A binder for this site on a PepSY domain-containing protein from Pseudoalteromonas had to cope with mixed chemistry. Hydrophobic side chains on the target's strands and neighbouring helix lay among lysines, arginines and acidic residues, so covering the oily surface risked stripping water from charged groups as well.

The target sequence was: MRLSVCFLLFTCLTCTQVLGQTPKGEPISKKQAVELALAECQGRTLKITEQSDDYIVRILRDDGRVVDIRVDKKNGTVKKD

The starting design, a helical minibinder of 74 residues, was: SEEVERMFLDYLLDNDNDPDEHLIKAYAAYVLGVRRGLYRRAYRIVRELYERSKDEEAKRVIRAMLRELERLIQ

Predicted complex (target, then binder):
Amino acid sequence: MRLSVCFLLFTCLTCTQVLGQTPKGEPISKKQAVELALAECQGRTLKITEQSDDYIVRILRDDGRVVDIRVDKKNGTVKKD
Amino acid sequence: SEEVERMFLDYLLDNDNDPDEHLIKAYAAYVLGVRRGLYRRAYRIVRELYERSKDEEAKRVIRAMLRELERLIQ
Repeated sequence: MRLSVCFLLFTCLTCTQVLGQTPKGEPISKKQAVELALAECQGRTLKITEQSDDYIVRILRDDGRVVDIRVDKKNGTVKKD
Repeated sequence: SEEVERMFLDYLLDNDNDPDEHLIKAYAAYVLGVRRGLYRRAYRIVRELYERSKDEEAKRVIRAMLRELERLIQ
């Protein structure tokens, strides 16, 4: 009958996830930066450059133009020039 | 194709800020060539870039582009 305590601790961990304690301040990965940039500008990724505060995602558009999309590492904000 | 795109993106994610420029140029020529139906021209360009590349992982991705272009030509 003492196994119930372990079950309750496991349930608490799942509860914190359900309560929407989703940190939005976590650093953005290279893969996430590509996904965010493609959501802003349709095309094919040509290059990913990591800078101190940003990722620069170079995209080849369908019309052949090349654009650079800047994505903030800390919050994923897309910065248009 | 999806295979080429997946291989290229994986290469970009695994490499630092200095990816093989021959591969990047080859991919651009491949994408534009396939979109415009210019398979033989794209093949010639991509093959030249393959020969100039010194990065074996990059060459593997370029070779996949060449295989797809050969399929499209035939």

All structures and binding effects here came from computation, and none was measured. Every mutation was made in the binder, and each step was built on and compared with the best design so far.

Step 1, p.Glu5Arg, made predicted binding weaker. Binder Glu5, in the first helix, had rested against target Arg44 and formed a salt bridge with it. The new arginine still touched Arg44 but brought positive charge next to positive charge. Trading attraction for repulsion probably explained the loss, and the starting design was kept.

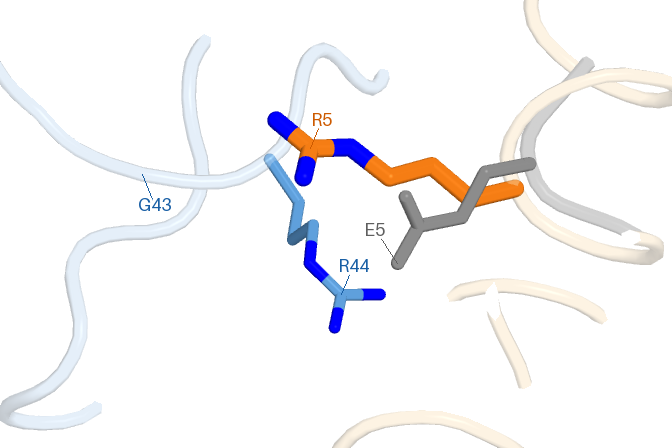
The p.Glu5Arg mutation is shown with the old side chain in gray, the new one in orange, and target Gly43 and Arg44 in blue. Here and below, any dashes link polar atoms that lie close in one sampled model; the discussion ignores those that don't recur across predictions.

With p.Tyr27Phe in step 2, computed binding went up. Binder Tyr27, in the second helix, had lain against target Leu46, whereas phenylalanine only grazed target Arg44, Thr45 and Leu46. Elsewhere, binder Asp16 settled against target Lys30 and Ile48, though it also approached the like charge of target Glu50. Removing the ring's hydroxyl may have let the binder sit a little differently, since the ring's own contacts did not explain the gain. Phe27 was carried forward.

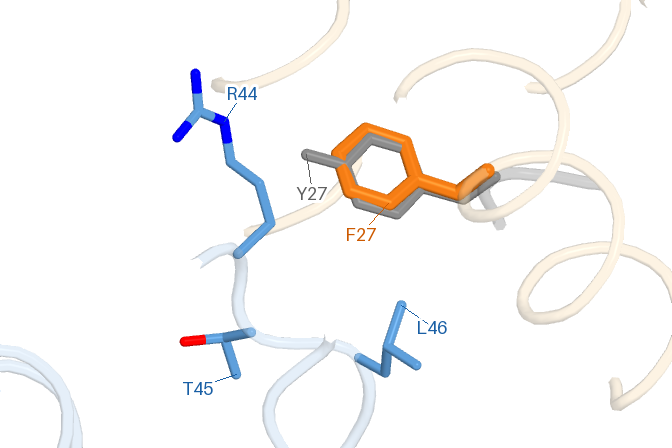
The p.Tyr27Phe mutation is shown beside target Arg44, Thr45 and Leu46.

Step 3 combined p.Glu5Ile, p.Leu13Val and p.Asp16Arg, and scored far below the best design so far. The variant could not be placed reliably on the target. It gave up the acids that paired with target Arg44 and Lys30, and shortened a first-helix leucine that touched target Lys30 and Ile48. Any of these changes could have mattered, and all were dropped.

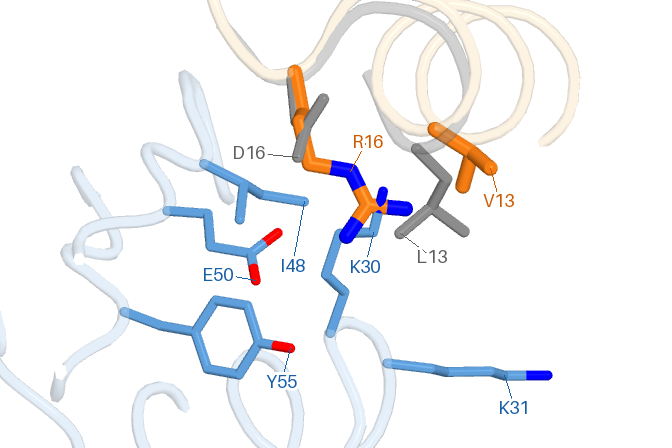
The p.Asp16Arg and p.Leu13Val mutations are overlaid on the earlier pose, near target Lys30, Lys31, Ile48 and Glu50.

Step 4 brought p.Phe8Leu, p.Asp16Glu and p.Arg36Glu, and predicted binding was much weaker. Binder Phe8 had covered target Leu46, binder Asp16 had paired with target Lys30, and binder Arg36 had skimmed target Asp62, Asp63 and Gly64. A lost aromatic ring, a longer acid or a new negative charge beside that acidic loop might have been responsible, but no dependable complex emerged to distinguish them. None was kept.

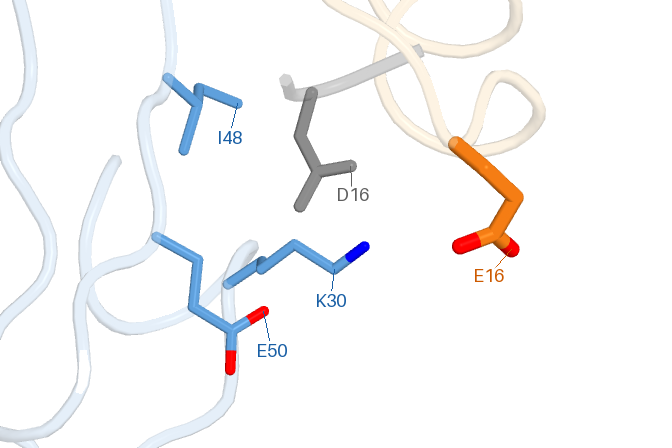
The p.Asp16Glu mutation is overlaid on the earlier pose, with target Lys30, Ile48 and Glu50.

In step 5, p.Glu21Pro sent computed binding sharply down. Binder Glu21, early in the second helix, had formed a salt bridge with target Lys47. Proline made no lasting contact, and binder Asp16 came away from target Ile48. The missing charge was a likely cause, although proline also constrains the backbone. Glu21 stayed.

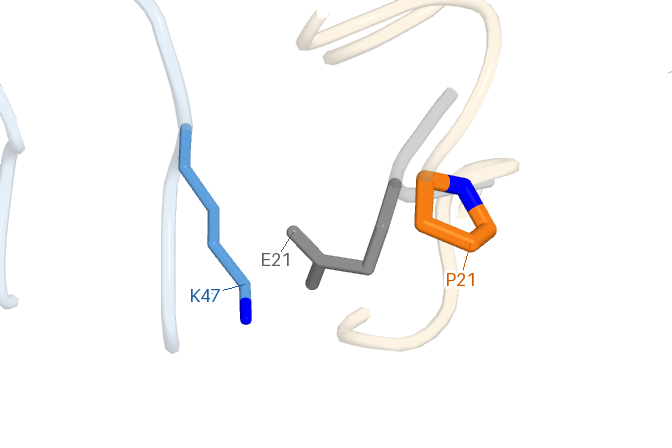
The p.Glu21Pro mutation is shown with target Lys47.

Step 6, p.Leu13Phe, left predicted binding about the same. Binder Leu13 had touched target Lys30 and Ile48, with a backbone hydrogen bond to Lys30. Phenylalanine reached target Lys31 and Val34 too, but the hydrogen bond disappeared, as did the contact between binder Asp16 and target Ile48. Gains and losses may have cancelled, and leucine was retained.

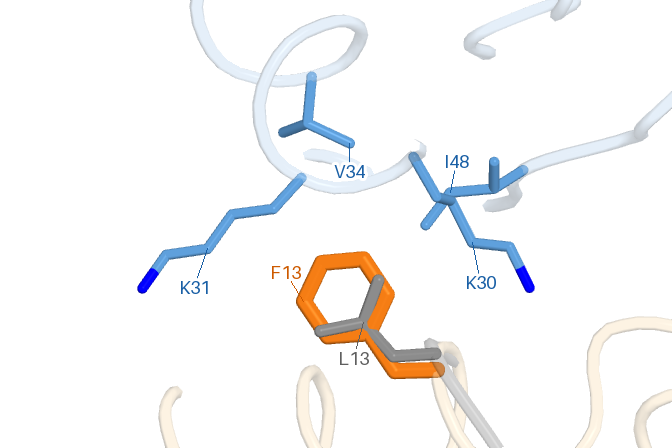
The p.Leu13Phe mutation is shown among target Lys30, Lys31, Val34 and Ile48.

The variant in step 7, carrying p.Glu21Ala, p.Phe27Ser and p.Val31Leu, was predicted to bind far worse. All three positions lay in the second helix. The mutations removed the partner of target Lys47, took away the ring near target Leu46, and enlarged a valine that fitted against target Arg44 and Leu60. Their effects could not be separated, the binding geometry was uncertain, and the variant was discarded.

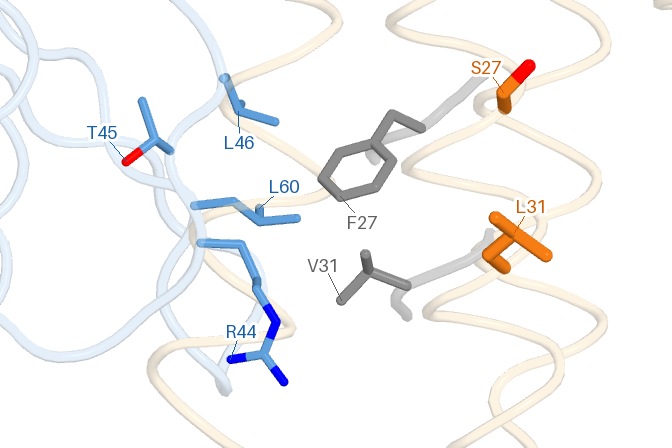
The p.Val31Leu and p.Phe27Ser mutations are overlaid on the earlier pose, beside target Arg44, Thr45, Leu46 and Leu60.

Step 8 joined p.Glu5Met, p.Leu12Met and p.Leu13Phe, and computed binding fell steeply. No trustworthy complex was obtained. Phe13 had been tolerated alone, so suspicion fell on the lost salt bridge to target Arg44, on replacing binder Leu12, which had lain along target Thr45, Leu46 and Lys47, or on the combination. The first helix was left as it was.

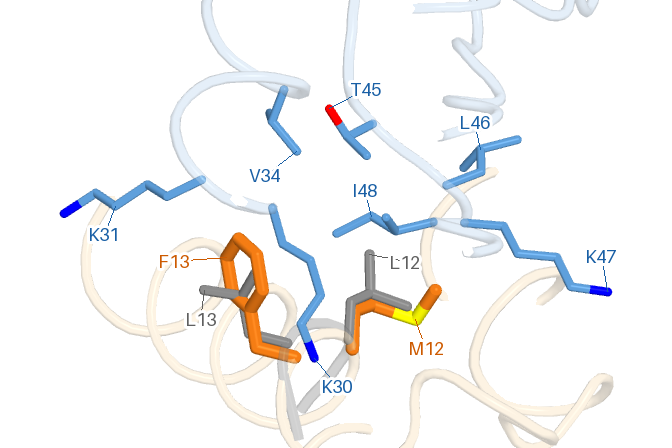
The p.Leu13Phe and p.Leu12Met mutations are overlaid on the earlier pose, with target Lys30, Lys31, Val34 and Thr45 through Ile48.

Step 9, p.Leu32Phe, scored far below the best design so far. Binder Leu32, in the second helix, had nestled against target Leu60 and Gly64, and with phenylalanine the binder found no convincing position. Both side chains are hydrophobic, which suggested that the larger, flat ring had an unsuitable shape for this spot. Leu32 remained.

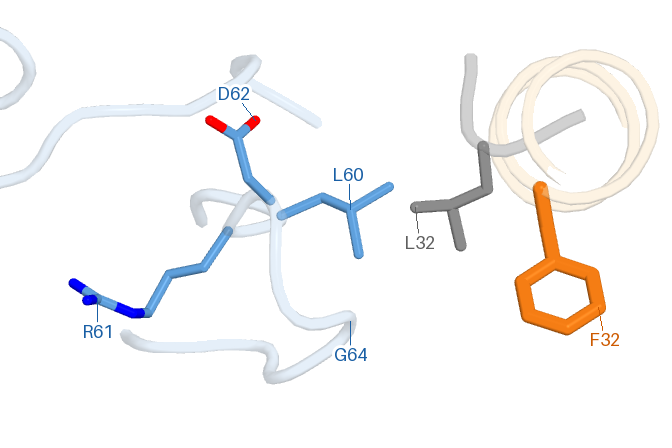
The p.Leu32Phe mutation is shown near target Leu60, Arg61, Asp62 and Gly64.

Step 10 combined p.Pro19Ala, p.Tyr30Phe and p.Arg35Gln, and predicted binding was stronger. Binder Arg35, in the second helix, had formed a salt bridge with target Asp62 but sat near the positive target Arg44. Neutral glutamine hydrogen-bonded to Asp62, plausibly keeping a partner while shedding the repulsion. In the binder's loop, Ala19 gave up proline's contact with target Lys47, while position 30 made no persistent contact in either form.

Binder Leu12, Asn17 and Ile24 also gained contacts with target Ile48, Thr49 and Leu46, respectively, and binder Asp16 stopped pressing against target Lys30 and Ile48. No single mutation could be credited, and all three were carried forward.

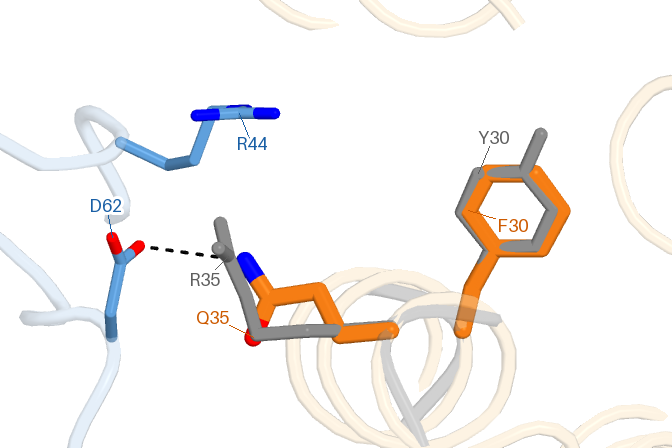
The p.Arg35Gln and p.Tyr30Phe mutations are shown with target Arg44 and Asp62, the old binder overlaid on the new pose.

After p.Leu13Gln in step 11, computed binding went far down. The backbone hydrogen bond to target Lys30 survived, but leucine's packing against target Lys30 and Lys31 did not. Binder Leu12 also lost target Thr45, although binder Asp16 leaned on Lys30 again. Lysine has a hydrocarbon stem beneath its charged tip, which probably suited leucine or phenylalanine better than a polar amide. The mutation was dropped.

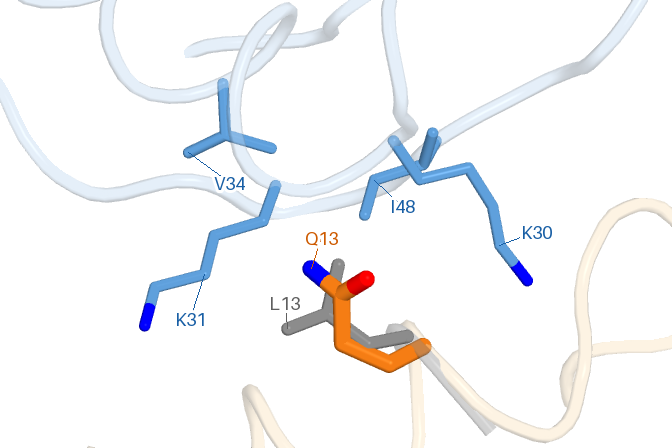
The p.Leu13Gln mutation is shown among target Lys30, Lys31, Val34 and Ile48.

Step 12, p.Asp16Leu, gave much weaker predicted binding. Binder Asp16, in the loop after the first helix, had paired with target Lys30 while lying near the negative target Glu50. Leucine removed the charge and added bulk, and the resulting complex was too uncertain to show which mattered. It was not kept.

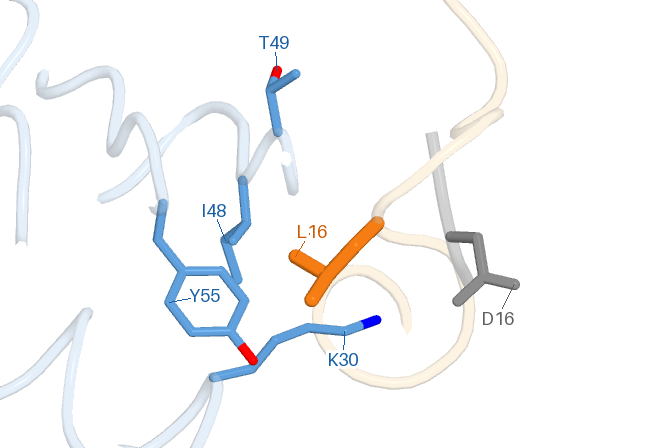
The p.Asp16Leu mutation is overlaid on the earlier pose, near target Lys30, Ile48, Thr49 and Tyr55.

With p.Glu21Ile, p.Phe27Ile and p.Arg60Gln, the variant in step 13 was predicted to bind far worse. It had no reliable placement. Binder Arg60, in the fourth helix, had made no regular contact, so the likelier causes were the loss of the acid facing target Lys47 and of the ring against target Leu46. All three mutations were set aside.

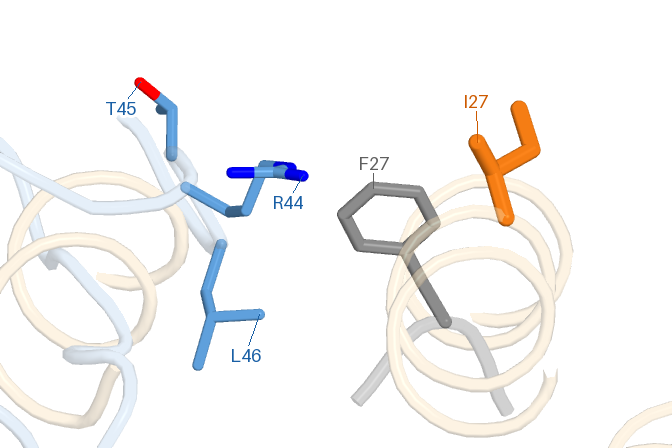
The p.Phe27Ile mutation is overlaid on the earlier pose, beside target Arg44, Thr45 and Leu46.

Step 14, p.Asp16Ala, scored above the best design so far. Alanine only brushed target Lys30 and Ile48, losing both the salt bridge to Lys30 and the repulsion from target Glu50. Next door, binder Asn17 gained a backbone-to-backbone hydrogen bond with target Ile48. A small neutral residue may have let the loop fit more closely against the strand. Since leucine was also neutral, its earlier result now looked like a problem of size. Ala16 was carried forward.

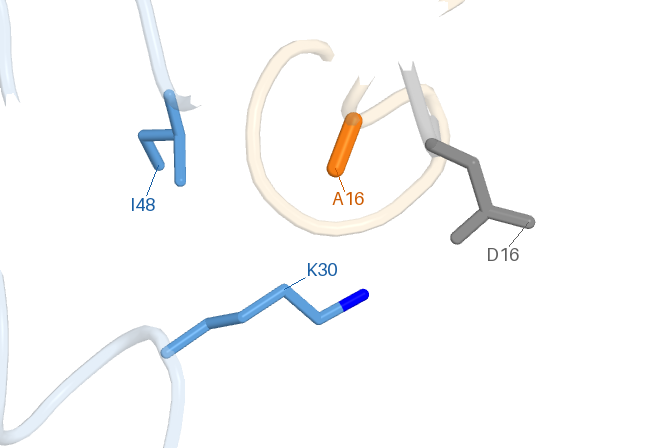
The p.Asp16Ala mutation is shown with target Lys30 and Ile48.

Step 15 brought p.Leu38Glu, p.Leu49His and p.Glu51Asn, and computed binding hardly moved. These positions, in a loop and the third helix, had no sustained contact with the target before or after. Binder Gln35 shifted its hydrogen bond to the backbone of target Asp62, and binder Arg36 lost its own bond to that backbone, apparently at little net cost. The mutations were not retained.

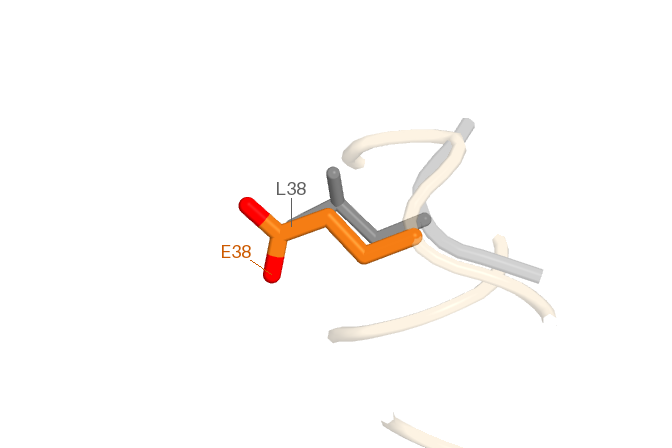
The p.Leu38Glu mutation is shown with no target residue near enough to draw.

In step 16, p.Asp10Glu, p.Asp14Glu and p.Leu38Glu left predicted binding essentially unchanged. Neither the two lengthened acids in the first helix nor the loop residue engaged the target. Binder Gln35 and Arg36 lost their hydrogen bonds to target Asp62, suggesting that those bonds contributed little. The best design so far stood.

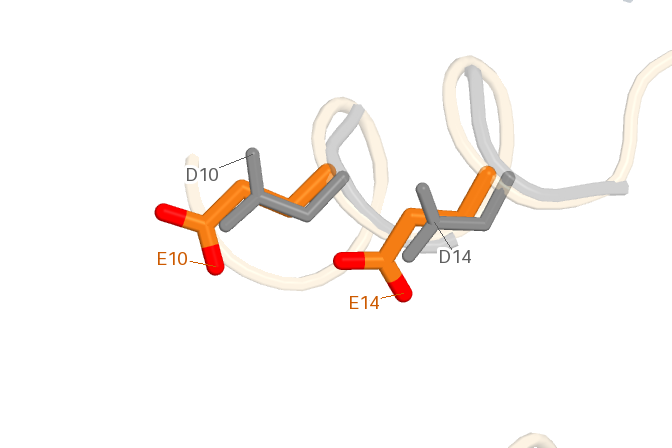
The p.Asp10Glu and p.Asp14Glu mutations are shown with no target residue within drawing range.

Step 17, p.Glu21Gln, drove computed binding sharply down. Glutamine resembles glutamate in size but lacks its charge, and the salt bridge with target Lys47 gave way to a glancing contact. The binder shifted, losing the bonds from its Asn17 to target Ile48 and from its Gln35 to target Asp62, along with the contact between its Leu32 and target Gly64. Read alongside the proline result, this implied that the negative charge helped hold the whole binder in place. Glu21 was kept.

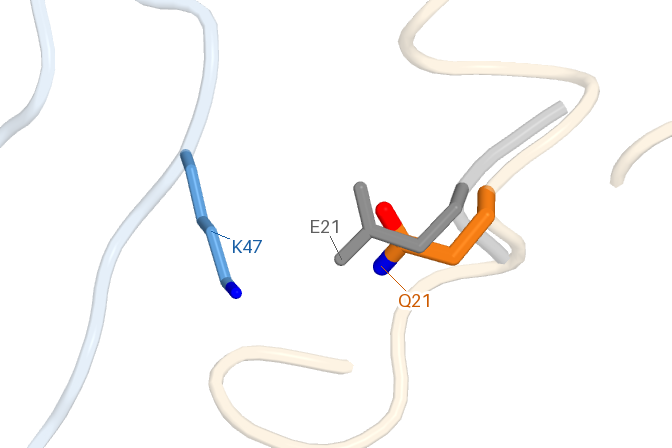
The p.Glu21Gln mutation is shown with target Lys47.

Step 18, p.Asp55Ser, scored level with the best design so far. Neither side chain at this loop position held any contact with the target. The hydrogen bonds to target Asp62 rearranged as in step 15, with no evident link to the mutation, and binder Asp55 stayed.

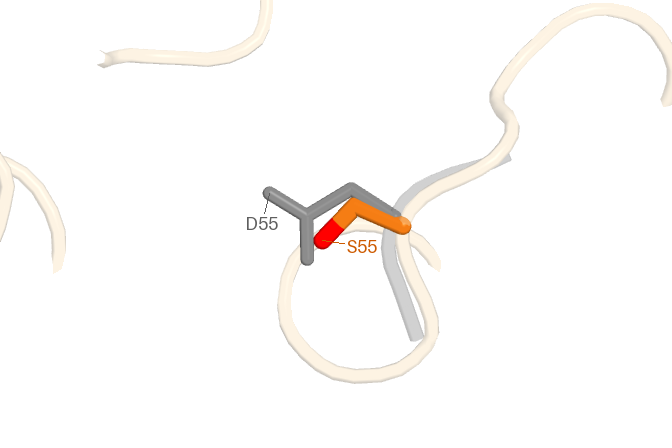
The p.Asp55Ser mutation is shown with no target residue close enough to appear.

With p.Phe27Ser in step 19, predicted binding was far weaker. Binder Phe27 had only lightly touched target Arg44, Thr45 and Leu46, and serine still grazed Leu46. Yet the binder moved, its Asn17 losing the backbone bond to target Ile48 and its Leu32 leaving target Gly64. The ring may have supported the shape of the binding face, a role that its sparse target contacts would not reveal. Serine was rejected.

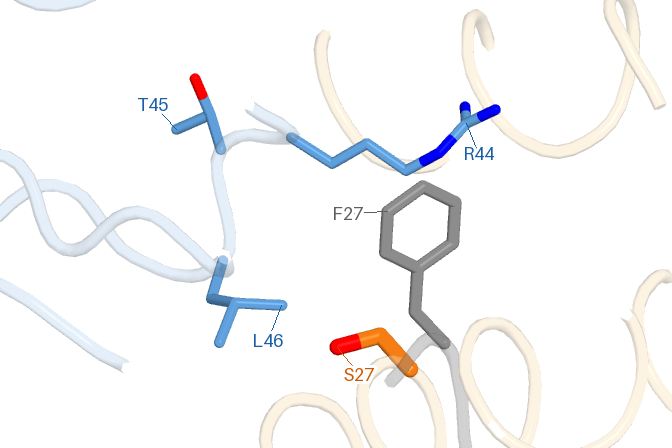
The p.Phe27Ser mutation is shown beside target Arg44, Thr45 and Leu46.

The best design overall came from step 14 and was predicted to bind far better than the start, with a confidently modelled interface. It carried p.Asp16Ala, p.Pro19Ala, p.Tyr27Phe, p.Tyr30Phe and p.Arg35Gln.

Its sequence was: SEEVERMFLDYLLDNANDADEHLIKAFAAFVLGVQRGLYRRAYRIVRELYERSKDEEAKRVIRAMLRELERLIQ

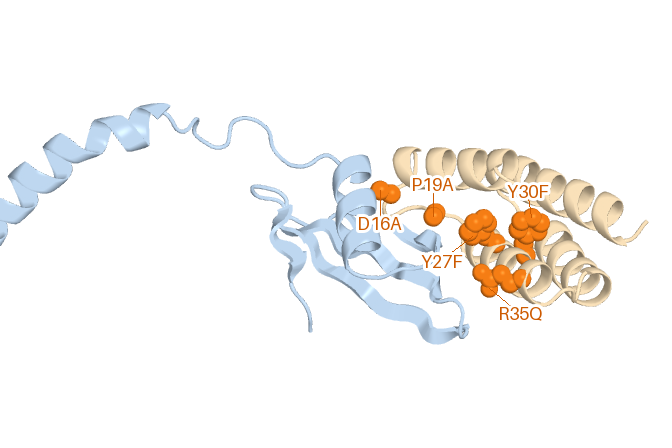
The whole final complex is shown with the target in pale blue, the binder in pale orange, and side chains that differ from the start as orange spheres.

For this target, the predictions favored a hydrophobic face flanked by well-placed acids. Binder Phe8, Leu12 and Ile24 covered the target strand from Thr45 to Ile48, binder Leu9 and Leu13 met the target helix, and binder Val31 and Leu32 lay against target Leu60. Binder Glu21 and Glu5 paired with target Lys47 and Arg44, respectively. Single mutations supported keeping both glutamates, leucine or phenylalanine at binder position 13, phenylalanine at 27 and leucine at 32. They also favored a small neutral residue at 16, beside the backbone bond from binder Asn17 to target Ile48. Support for neutral Gln35 in the binder came only from a combined step.

The changes to avoid in the binder were a positive charge at 5, loss of the charge at 21, a polar side chain at 13, a small polar one at 27, and extra bulk at 16 or 32. Steps confined to positions away from the interface left predicted binding about where it was.